The target is the DUF6483 family protein from Thermocaproicibacter melissae.

Target sequence: MFYENDWVMRQINMLVQFAARVIFHKDTVEYDIEDESNLTDTDDLYLKIQKLLQEGKICEAEDLLFENRSDTEAYLTLALDFYQKLSKMSDEELEQHNFSRQEIYDGLKEVLFRFKGMPELPVEL

Starting nanobody, numbered sequentially along its chain: DVQLQASGGGSVQAGGSLRLSCVASQNISIFFRMGWYRQVPGSQRERVALIARDNPYYAGSVEGRFTISRDNAKNSIYLQMNNLKPEDSAVYYCRAFSGDGYWGQGTQVTVSS

All structures and binding effects here are computed rather than measured.

Problem: How does R33N, in the binder's CDR1, compare with the start?

Solution: It ranks far worse and is dropped. R33 forms salt bridges with target E62 and E110 and rests against F66. Short, neutral asparagine probably cannot replace those links, though the candidate's pose is too uncertain to tell what it touches.

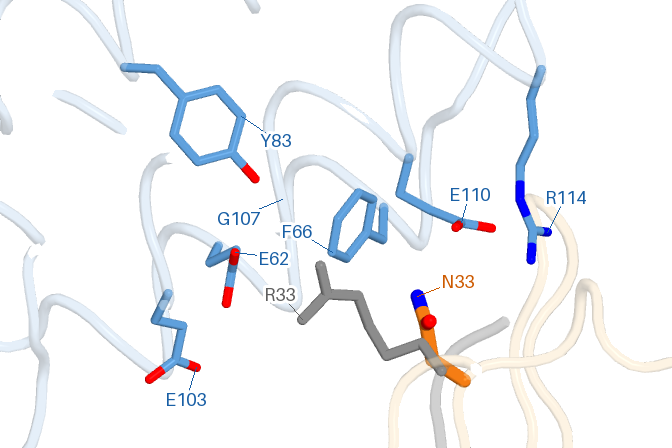
R33N near target E62, F66 and E110, with the old side chain gray, the new one orange and target residues blue. Each close-up shows one of several predicted models, with close polar atoms joined by dashes; the description keeps to bonds found in a majority of the models.

Problem: What does F97Y do in CDR3?

Solution: This swap is expected to hurt greatly, so the start remains the working design. F97 lies against target D63 and F66; tyrosine hydrogen-bonds to D63 but leaves F66. Binder R33 also loses its salt bridge to target E110, and binder R47 its bridge to E62. That wider disturbance may matter more than the hydroxyl itself.

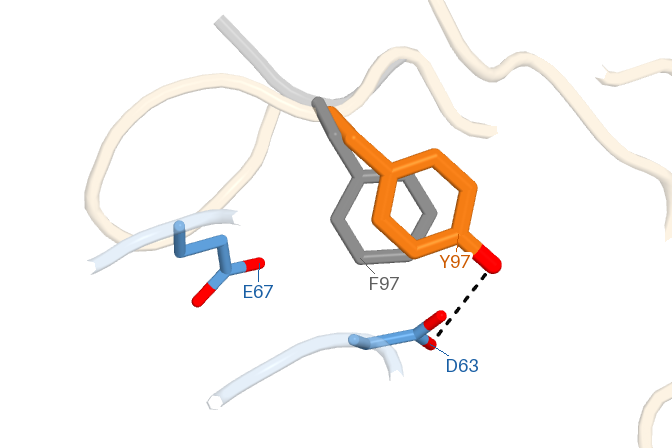
F97Y beside target D63 and E67, with the old binder laid onto the new pose.

Problem: How does L50F/N55R/Y58E/R95V, spanning CDR2 and CDR3, fare?

Solution: It comes out far behind in the prediction and is discarded. Binder R55 trades a hydrogen bond for a salt bridge with target D106, while positions 50 and 58 make little contact before or after. Valine at 95 removes the salt bridge to target E67, a plausible cost, although no swap is isolated.

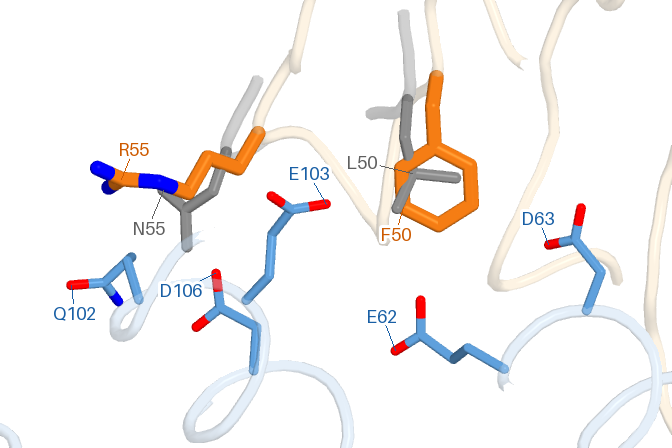
N55R and L50F among target E62, Q102, E103 and D106.

Problem: What follows from G101S in CDR3?

Solution: The predicted effect is positive, and this becomes the working design. Glycine has no lasting contact, whereas serine touches target E67 and hydrogen-bonds to it. Binder R95 sits less closely against E67 but gains a salt bridge to target D63. A small hydrogen-bond donor appears to suit this acidic helix.

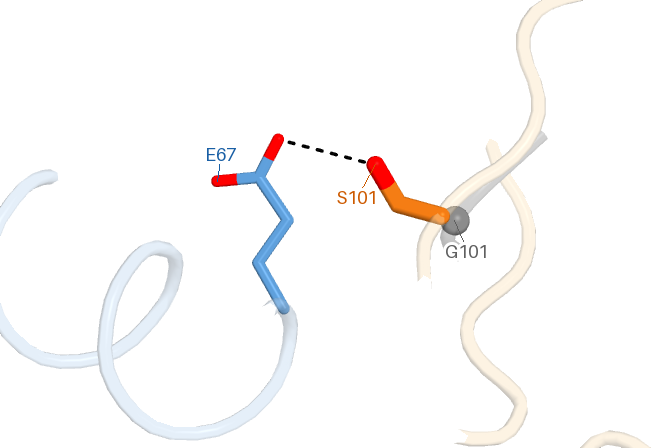
G101S next to target E67.

Problem: How does S101H compare at the same position?

Solution: Histidine ranks worse, so serine stays. The ring still touches target E67, but the hydrogen bond disappears. That loss may outweigh the contacts gained between binder F32 and target R114, and between binder R95 and target E67.

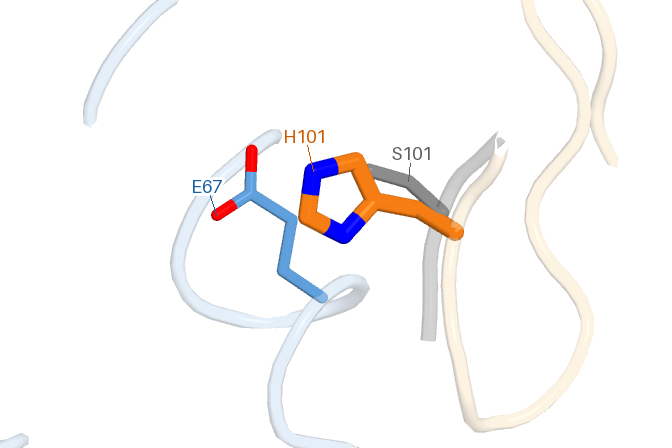
S101H next to target E67.

Problem: What is the effect of G99D, also in CDR3?

Solution: It is favored by the calculation and joins the working design. Glycine only brushes target residues 66 to 69. Aspartate forms salt bridges with target R69 and R114, plus backbone hydrogen bonds with N68 and R69. Binder F32 also settles against target F113 and R114. The acid likely complements a basic patch beside an otherwise largely acidic site.

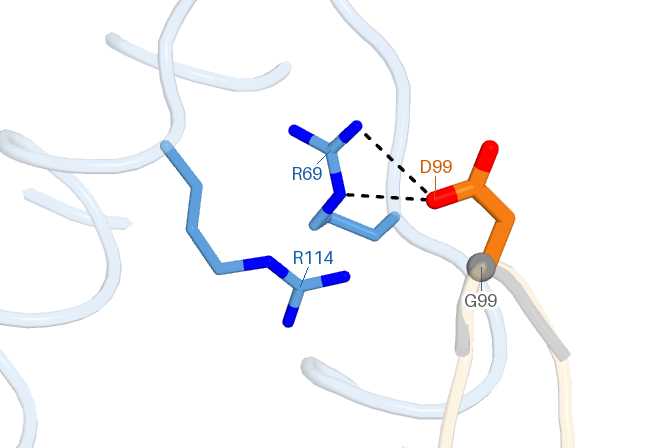
G99D with target R69 and R114.

Problem: Where does S29F/F32Y/D99G/S101D, in CDR1 and CDR3, rank?

Solution: It ranks far worse and is set aside. Binder G99 gives up both arginine salt bridges, and Y32 loses phenylalanine's contacts with target E110, F113 and R114. Binder D101 puts negative charge beside target E67, while position 29 stays out of contact. Any of the first three changes could contribute.

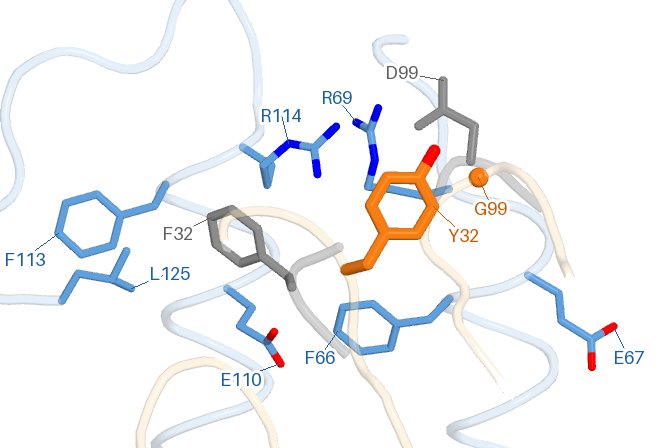
D99G and F32Y with target R69, E110, F113 and R114.

Problem: What happens with A52Y/R95H/F97I/D99Q, in CDR2 and CDR3?

Solution: The prediction is about level, and the working design stands. Binder A52 hardly reaches the target, whereas tyrosine hydrogen-bonds to target E62 and meets F66, D106, G107 and E110. Meanwhile, binder H95 and Q99 have hydrogen bonds but no salt bridges, and I97 retains only target F66. Gains and losses may cancel.

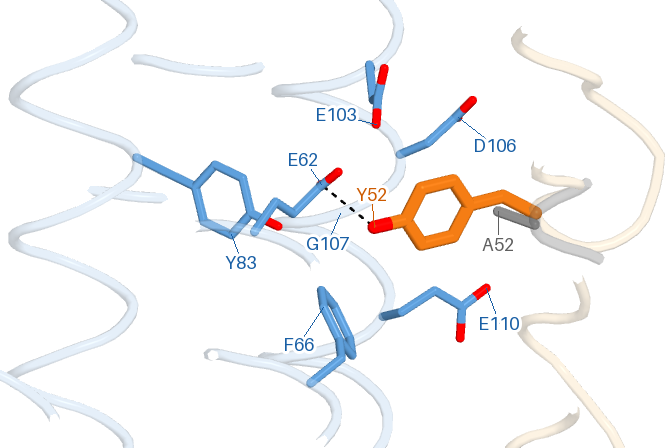
A52Y among target E62, F66, D106, G107 and E110.

Problem: How does A52V/R53F/F97Y/D100N, in the same two loops, perform?

Solution: It comes out ahead in the prediction, and all four swaps enter the working design. Binder V52 reaches target D106. F53 keeps arginine's contact with target L125 and adds K109 and E110, perhaps lying along their hydrocarbon stems. Binder N100 makes no stable contact but removes a charge near target E67.

Binder Y97 again hydrogen-bonds to target D63, this time retaining F66, and binder R33 keeps both salt bridges. Tyrosine's effect thus seems to depend on its surroundings, and no single swap can be credited.

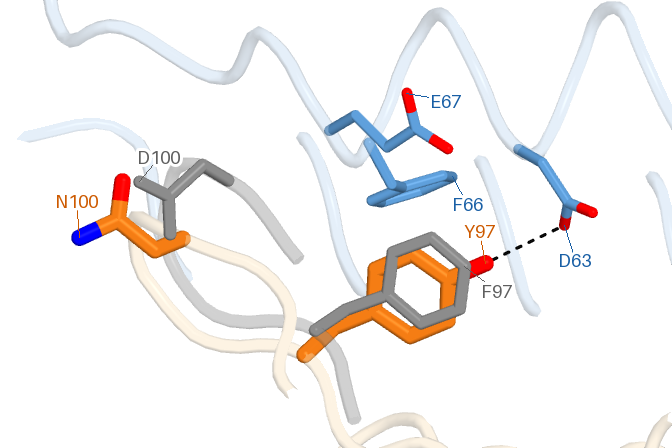
F97Y and D100N near target D63, F66 and E67.

Problem: Does S98Q in CDR3 change the ranking?

Solution: It ranks about the same, and serine is retained. Both residues hydrogen-bond to target R114 through their backbone, which probably explains why the longer side chain matters little.

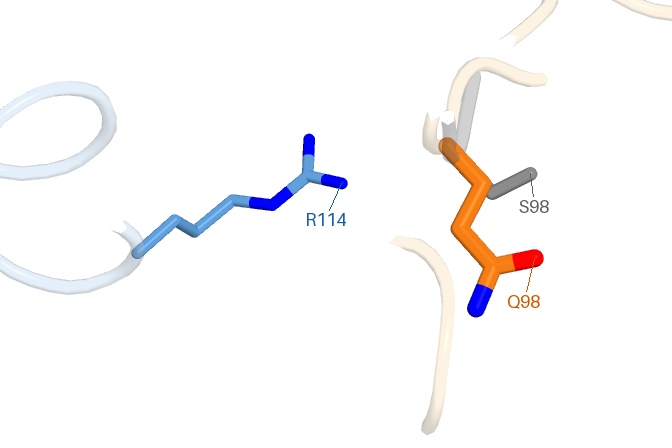
S98Q beside target R114.

Problem: What comes of R33L/Y58A/Y97F/D99W, across all three CDRs?

Solution: The calculation strongly disfavors it, and nothing carries forward. Binder L33 touches target F66 and E110 but cannot form salt bridges. Binder W99 likewise spreads over target R69, S70, D71 and R114 without pairing charges. Binder F97 loses the hydrogen bond to target D63, while position 58 gives up only a glancing contact. Nonpolar bulk seems a poor substitute for these polar links.

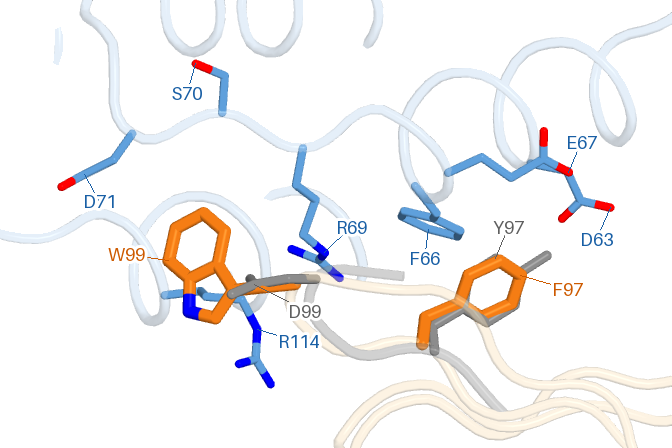
D99W and Y97F with target D63, F66, R69 and R114.

Problem: Is F32Y/F53L/Y58L/S98H expected to help or hurt?

Solution: It is expected to hurt and is not kept. In CDR2, L53 holds target L125 but loses K109 and E110, and L58 is out of contact. Binder Y32 keeps phenylalanine's partners and adds target L125, while binder H98 preserves the backbone bond to target R114. The reduced coverage at 53 is a likely, though unisolated, cause.

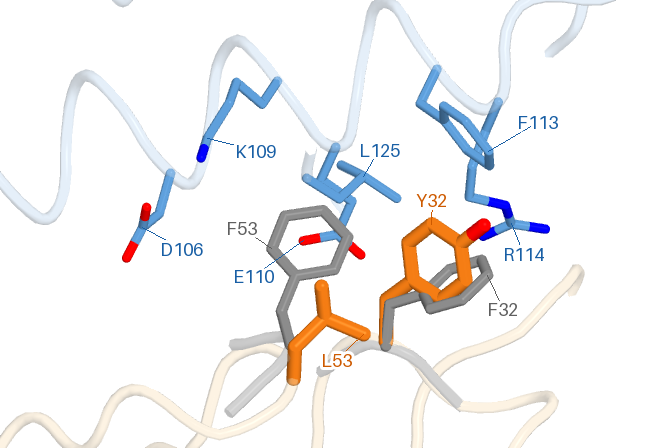
F32Y and F53L near target K109, E110, F113, R114 and L125.

Problem: What does L50M do in CDR2?

Solution: The predicted effect is neutral, so leucine stays. Leucine grazes target E62 and E103, and methionine grazes D63 instead. Neither appears close enough to contribute much.

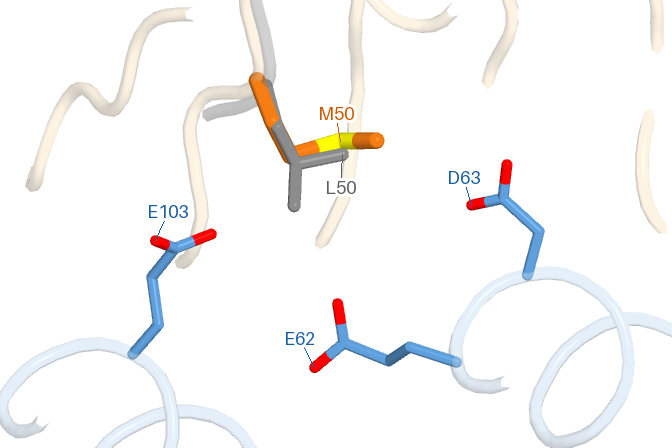
L50M near target E62, D63 and E103.

Problem: How does R33K/V52R/F53N/A59S, in CDR1 and CDR2, compare?

Solution: This candidate falls far behind in the prediction and is dropped. Binder R52 gains salt bridges to target E62, E103 and E110, but binder K33 loses E62, and framework R47 loses E62 and D63. Binder N53 retains only target L125, and position 59 remains marginal. Adding positive charge may achieve little when established pairs and aromatic contacts are lost.

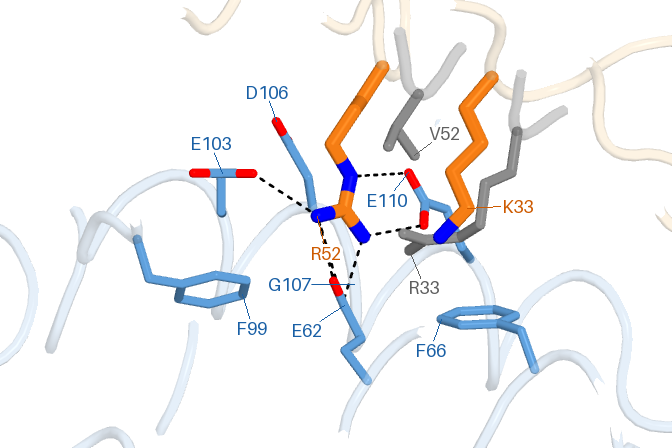
V52R and R33K among target E62, F66, E103 and E110.

Problem: What is the outcome of N55D in CDR2?

Solution: It ranks roughly level, and asparagine remains. Aspartate still touches target D106 but loses the hydrogen bond and brings like charges together; binder Y57 also eases away from D106. These contacts suggest a penalty and do not explain the result.

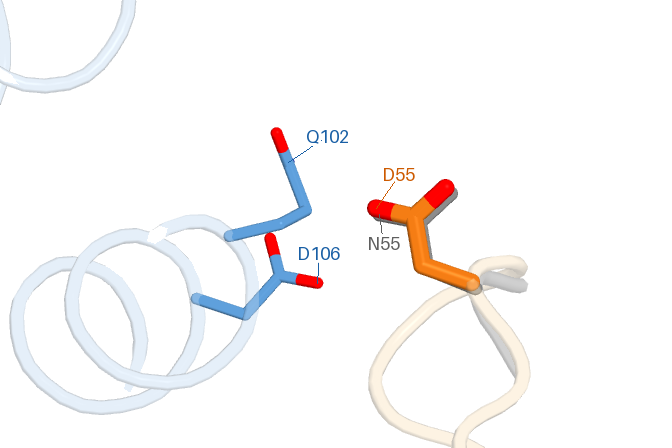
N55D beside target Q102 and D106.

Problem: How does S29D/F32L/D54E/S98D, across all three CDRs, fare?

Solution: The calculation shows no clear preference, leaving the working design unchanged. Binder L32 keeps the contacts with target E110, F113 and R114, suggesting that a ring is not essential. Binder D98 loses the backbone bond and only skims target R69 and R114, while positions 29 and 54 stay off the interface.

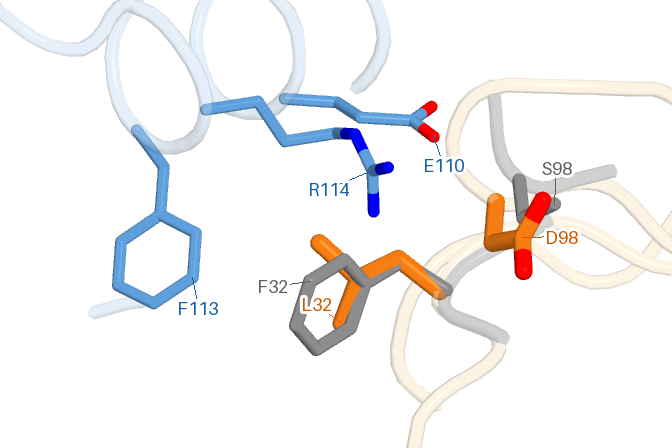
F32L and S98D with target E110, F113 and R114.

The best design overall carries A52V/R53F/F97Y/G99D/D100N/G101S. It ranks far better than the start, and its interface is predicted with confidence.

Final sequence: DVQLQASGGGSVQAGGSLRLSCVASQNISIFFRMGWYRQVPGSQRERVALIVFDNPYYAGSVEGRFTISRDNAKNSIYLQMNNLKPEDSAVYYCRAYSDNSYWGQGTQVTVSS

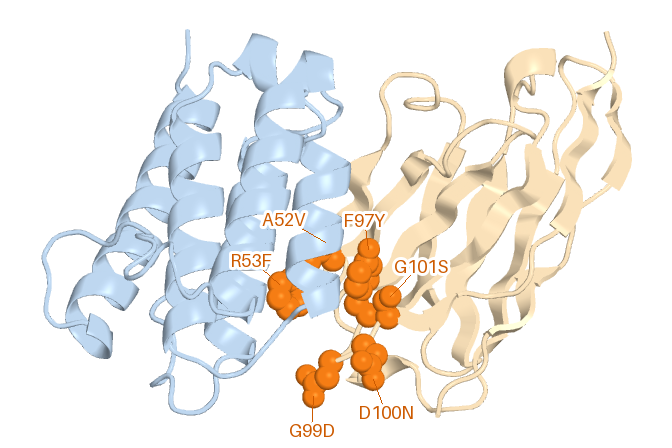
The final complex, with the target pale blue, the binder pale orange and side chains that differ from the start as orange spheres.

Against this target, the predictions favor arginines facing the acidic helices: binder R33 paired with target E62 and E110, R47 with target E62, D63 and E103, and R95 with target D63 and E67. The clearest single gains are aspartate at binder 99, facing target R69 and R114, and a small polar serine at 101, near target E67.

Around these charges, the calculations favor hydrophobic binder side chains: phenylalanine or possibly leucine at 32, and phenylalanine at 53 together with V52, Y97 and N100. Binder Y37, N55 and Y57 and the backbones of G60 and S98 supply further hydrogen bonds, although positions 50, 55 and 98 tolerate the single swaps tried.

The predictions argue against replacing binder R33, placing histidine at 101, or assuming that tyrosine at 97 helps on its own. They also generally disfavor combinations that sacrifice established salt bridges or the ring at 53, even when new contacts appear.